A protein surface that mixes aromatic rings and methionines with serines and exposed backbone poses a double problem: a binder must cover the nonpolar groups while finding partners for any polar groups it cuts off from water. The target here, a tail assembly chaperone from Escherichia (possibly a single domain of it), presented such a surface to an 80-residue minibinder. All structures and binding effects described here were inferred by computation, and none was observed in an experiment.

Target sequence: MNNYVWSASHVSFFPKSMLPDYESAGWNLSDVVDVVDDIFQTYRSMPPEGKILGVVDGMPEWIDKPPVPNSVLLSDELARLASEYKNDRVQLNDAYVAAMVSDGPSEQTKQQAVRDQIVQRKSQYTADIAAAKLKYPI

Starting binder sequence: SEEEKEKRLKELKEALKKNDEEKAKAVIKNADSELLELIKEYLKTHEFKPHHFPMLFLEYPEQAKKEKEKEKEKLAKELN

A script chose the mutations, and each trial was built on and compared with the running best. That was initially the starting design, which could not be placed reliably on the target, so no contacts could be assigned to its residues.

Trial 1 made Pro61Ala in the binder's fourth helix, exchanging a rigid ring for a methyl group and a free backbone NH. The variant was predicted to bind worse. Alanine usually suits a helix better than proline, but the placement stayed uncertain, and no contacts were available to explain the result.

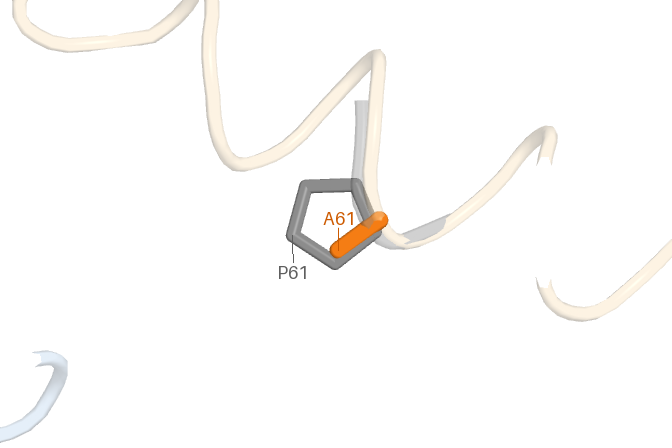
Pro61Ala, with the old binder laid onto the new pose and no target residue near enough to draw; close-ups show the old side chain in gray, the new one in orange and target residues in blue. These views use one predicted model apiece and draw its polar contacts as dashes; some don't hold up in repeat predictions, and the text doesn't count them.

Trial 2 introduced Leu58Phe in the same helix, replacing a branched aliphatic side chain with a larger, flat ring. Predicted binding was weaker. The added nonpolar surface did not give the binder a defined position on the target.

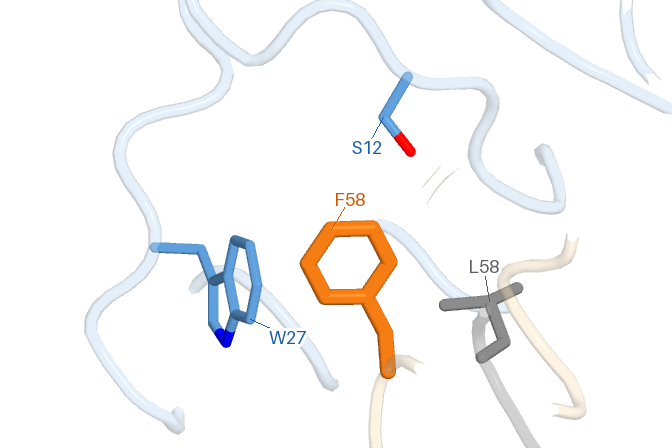
Leu58Phe, with the old binder laid onto the new pose, near target Ser12 and Trp27.

In trial 3, Pro50Thr put a small hydroxyl-bearing residue into the loop preceding the fourth helix. This was predicted to be damaging. The binding geometry remained unresolved, although removing proline's constraint on the backbone may have loosened the loop.

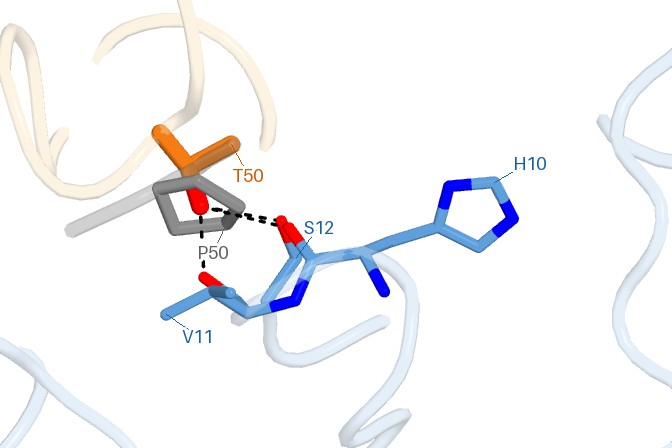
Pro50Thr, with the old binder laid onto the new pose, beside target His10, Val11 and Ser12.

Trial 4 added a proline to that loop through Lys49Pro, which also removed a positive charge. The variant was inferior by the score. It had no dependable pose, and the effects of stiffening and of lost charge could not be told apart.

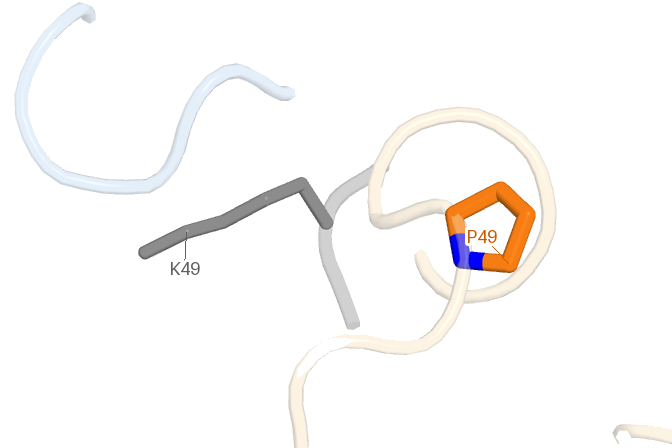
Lys49Pro, with the old binder laid onto the new pose and no target residue within drawing range.

Pro54Trp, in trial 5, placed the largest aromatic side chain early in the fourth helix. It was predicted to diminish binding. Tryptophan needs much more room than proline, but the model was too uncertain to show whether crowding was responsible.

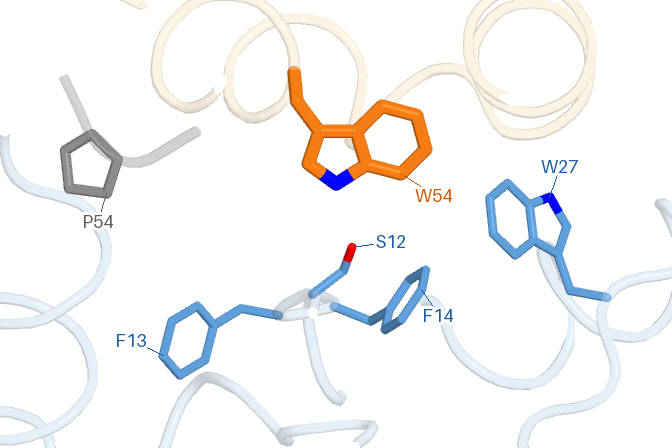
Pro54Trp, with the old binder laid onto the new pose, among target Ser12, Phe13, Phe14 and Trp27.

Trial 6 made Phe57Ile, trading an aromatic ring in the fourth helix for a beta-branched side chain. The result was weaker predicted binding, again without a settled placement. Isoleucine kept the position hydrophobic, so shape or size may have mattered.

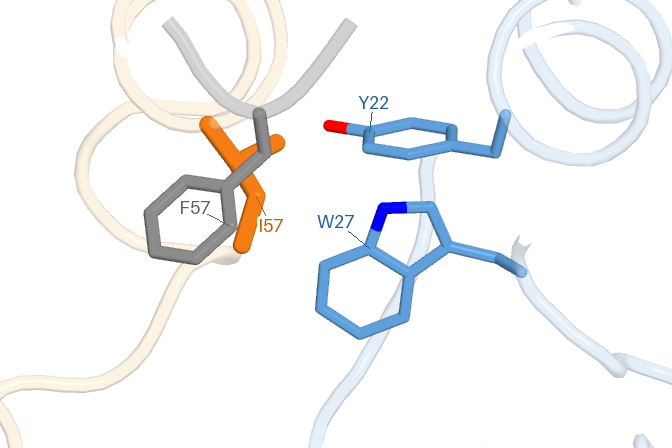
Phe57Ile, shown with target Tyr22 and Trp27.

Trial 7 returned to the binder's loop with Pro50Tyr, which introduced a bulky phenol. This variant was predicted to bind worse, and its orientation was unclear. Since both a small and a large replacement had fared poorly, the loss of proline itself was a plausible common cause.

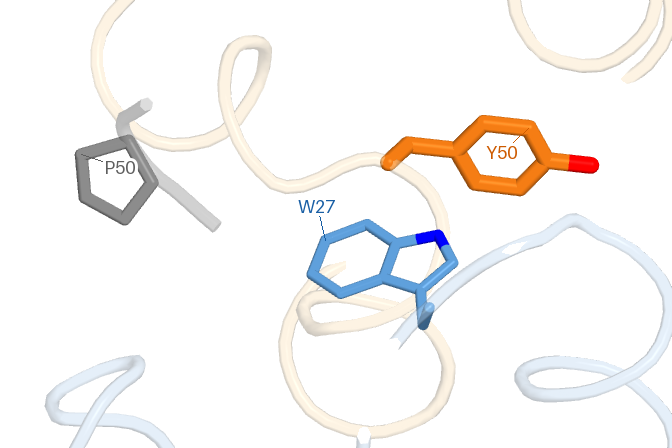
Pro50Tyr, with the old binder laid onto the new pose, near target Trp27.

In trial 8, Phe57Gln replaced the ring in the fourth helix with a flexible, polar amide. The mutation was predicted to be damaging. No trustworthy contacts emerged, but together with Phe57Ile it suggested a preference for an aromatic residue there.

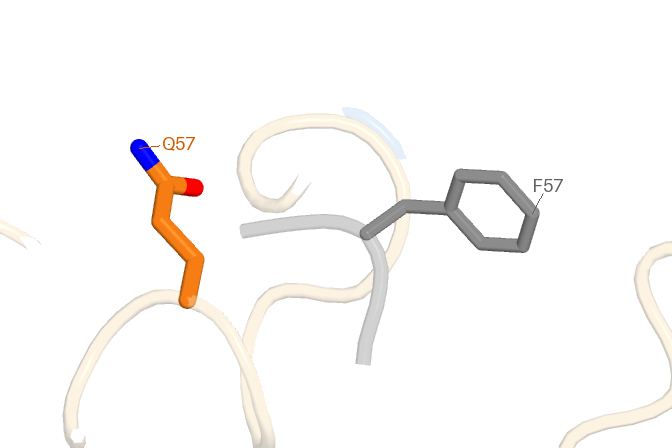
Phe57Gln, with the old binder laid onto the new pose and no target residue close enough to show.

Trial 9 tested His51Glu, swapping a mostly neutral imidazole in the loop for a carboxylate. By the score it was inferior. Unlike histidine, a charged glutamate side chain cannot donate a hydrogen bond, though without a reliable complex that explanation was speculative.

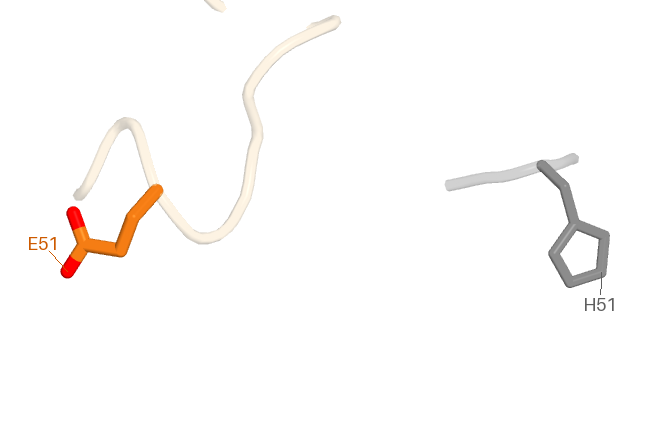
His51Glu, with the old binder laid onto the new pose and no target residue near enough to appear.

Trial 10 combined Phe57Met and Pro61Tyr, removing an aromatic ring from one turn of the fourth helix and adding one at the next. The pair was predicted to diminish binding. The pose was still doubtful, neither mutation could be blamed alone, and the starting design remained the running best.

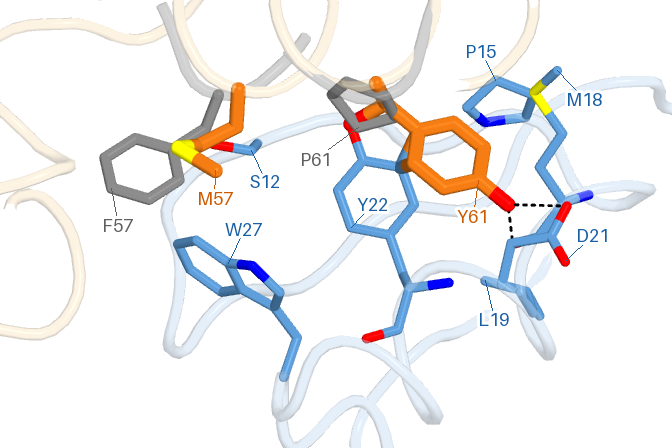
Phe57Met and Pro61Tyr, with the old binder laid onto the new pose, near target residues including Pro15, Met18, Tyr22 and Trp27.

In trial 11, Phe48Tyr added a hydroxyl to an aromatic ring in the binder's loop. Predicted binding was far stronger, and the variant became the running best. The binder now took a well-defined position, with its Tyr48 resting against target Met46. Methionine's polarizable sulfur and flexible chain pair well with aromatic rings, and the hydroxyl may have made the ring better suited to a partly exposed spot. However, no hydrogen bond from Tyr48 to the target appeared, so this contact did not fully explain so large a change.

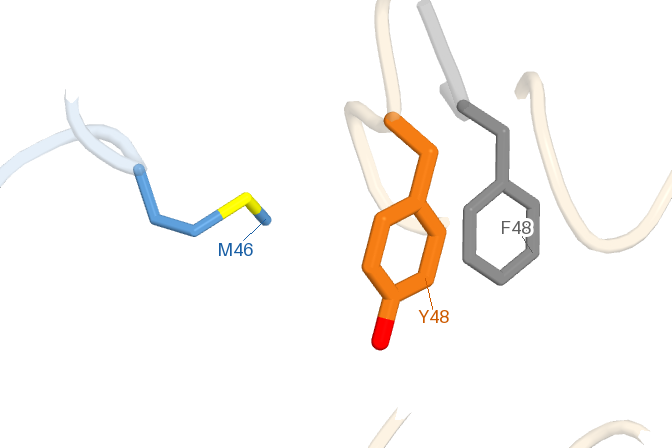
Phe48Tyr, shown with target Met46.

Trial 12 made Pro54Leu on this new background. Binder Pro54 had nestled against target Pro15 and Met18, while its backbone formed a hydrogen bond with target Tyr22. The variant was predicted to bind far worse, and it could no longer be placed with confidence. A compact proline probably allowed the close approach that these contacts required, which would also fit the earlier result with tryptophan.

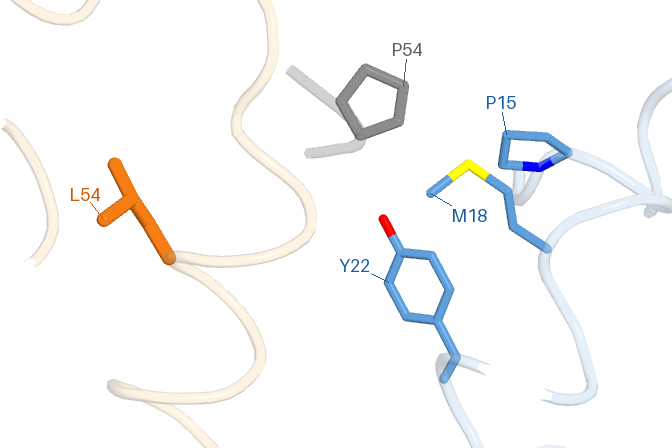
Pro54Leu, with the variant laid onto the earlier design's pose, beside target Pro15, Met18 and Tyr22.

Trial 13 paired two loop mutations, Glu47Met and Pro50Tyr. Binder Glu47 had lain against target Pro47 and Ile52, and binder Pro50 against target Ser12, Phe14 and Trp27. Together the mutations were predicted to be severely damaging, and the defined pose disappeared. Proline both shapes a loop and packs well against aromatic faces, so its loss was a reasonable suspect given trials 3 and 7. Glu47Met was never tested alone, however, and its share was unknown.

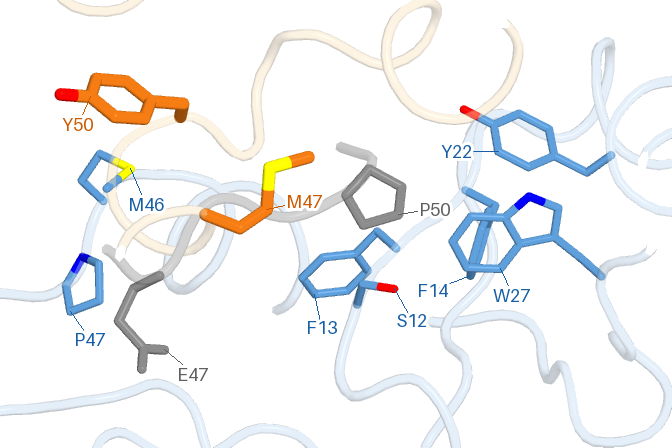
Glu47Met and Pro50Tyr, with the variant laid onto the earlier design's pose, among target residues including Ser12, Phe14, Trp27 and Pro47.

Tyr48Ala, in trial 14, shortened the loop side chain that had contacted target Met46 to a methyl group. The variant was far inferior by the score and had no reliable placement. Alanine presumably could not cover the methionine as the ring had. Because phenylalanine had also been far inferior, the predictions seemed to depend on both the ring and its hydroxyl, and Tyr48 was retained.

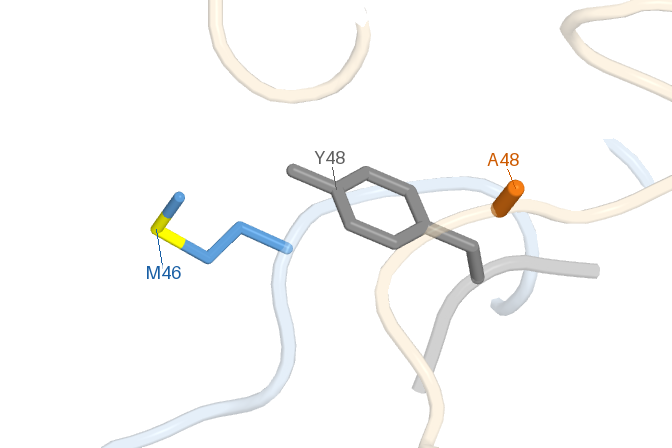
Tyr48Ala, shown with target Met46.

Trial 15 brought Phe57Tyr and Glu67Gln into the fourth helix. Binder Phe57 had leaned on target Trp27, whereas binder Glu67 had made no consistent contact with the target. The combination was predicted to be advantageous, and both mutations joined Tyr48 in the running best. Tyr57 still met Trp27, and Gln67 still lacked a steady partner. Tyrosine preserved the aromatic character that isoleucine, glutamine and methionine had lacked, but the unchanged contacts did not explain the gain. It could have come from the added hydroxyl, the removed negative charge or both.

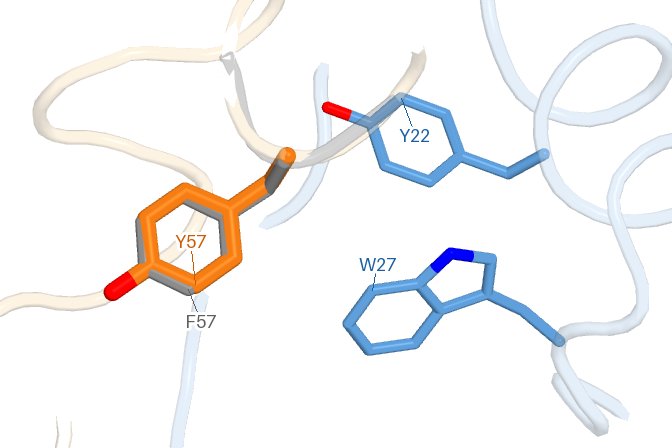
Phe57Tyr, shown with target Tyr22 and Trp27.

Trial 16 applied Pro61Ala to the running best, in which binder Pro61 had only grazed target Ala25 and Trp27. The mutation was predicted to boost binding and was kept. Ala61 now packed against Trp27, and contacts shifted in the loop as well. Binder Lys49 left target Ser12 for target Leu53, while binder His51 went from simply touching Ser12 to hydrogen bonding with it through both backbone and side chain. Removing proline may have let the helix become more regular and the binder settle differently. The same mutation had been inferior by the score in trial 1, which suggested that it helped only when the rest of the binder already supported a defined pose.

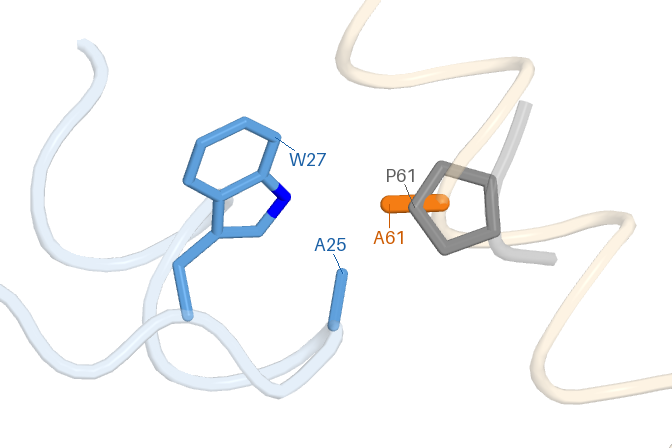
Pro61Ala, shown with target Ala25 and Trp27.

The overall best design carried Phe48Tyr, Phe57Tyr, Pro61Ala and Glu67Gln. It was predicted to bind far better than the starting design, through a confidently modelled interface.

Final binder sequence: SEEEKEKRLKELKEALKKNDEEKAKAVIKNADSELLELIKEYLKTHEYKPHHFPMLYLEYAEQAKKQKEKEKEKLAKELN

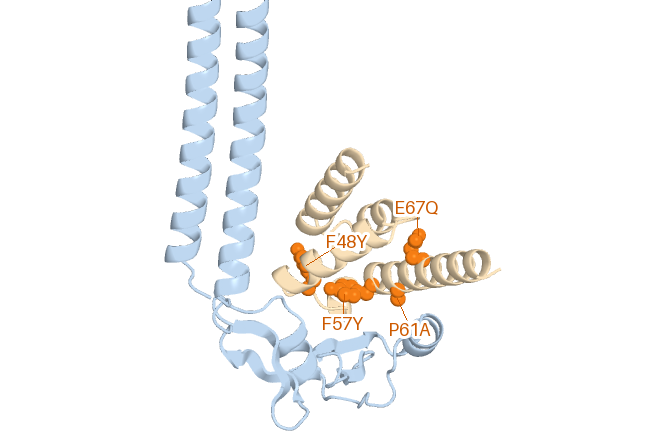
The whole final complex, with the target in pale blue, the binder in pale orange and the side chains that differ from the start as orange spheres.

Against this target, the predictions favored a loop that combined close packing with hydrogen bonds. The clearest preferences were tyrosine at binder position 48, against target Met46, and proline at 50, against target Ser12, Phe14 and Trp27. Two binder histidines supplied polar partners. His51 bonded to target Ser12 and the backbone of Phe13 and Arg44, while the untested His52 bonded to the backbone of target Arg44 and Ser45 and touched Met46. Binder Glu47 and Lys49 extended the packing to target Pro47, Ile52 and Leu53.

Along the fourth helix, the predictions favored a compact proline at binder position 54, with an aromatic residue at 57 and, once the pose was established, alanine at 61, the latter two meeting target Trp27. Binder Met55 and Leu58 covered target Met18, Leu58 also reached target Asp21 and Tyr22, and binder Lys65 hydrogen bonded to the backbone of target Ser24. The computed results argued most strongly against removing the ring or hydroxyl of binder Tyr48 and against enlarging Pro54, and consistently against replacing Pro50. More tentatively, since they were tried only without a defined pose, the binder residues to avoid were proline at 49, glutamate at 51, nonaromatic side chains at 57 and phenylalanine at 58.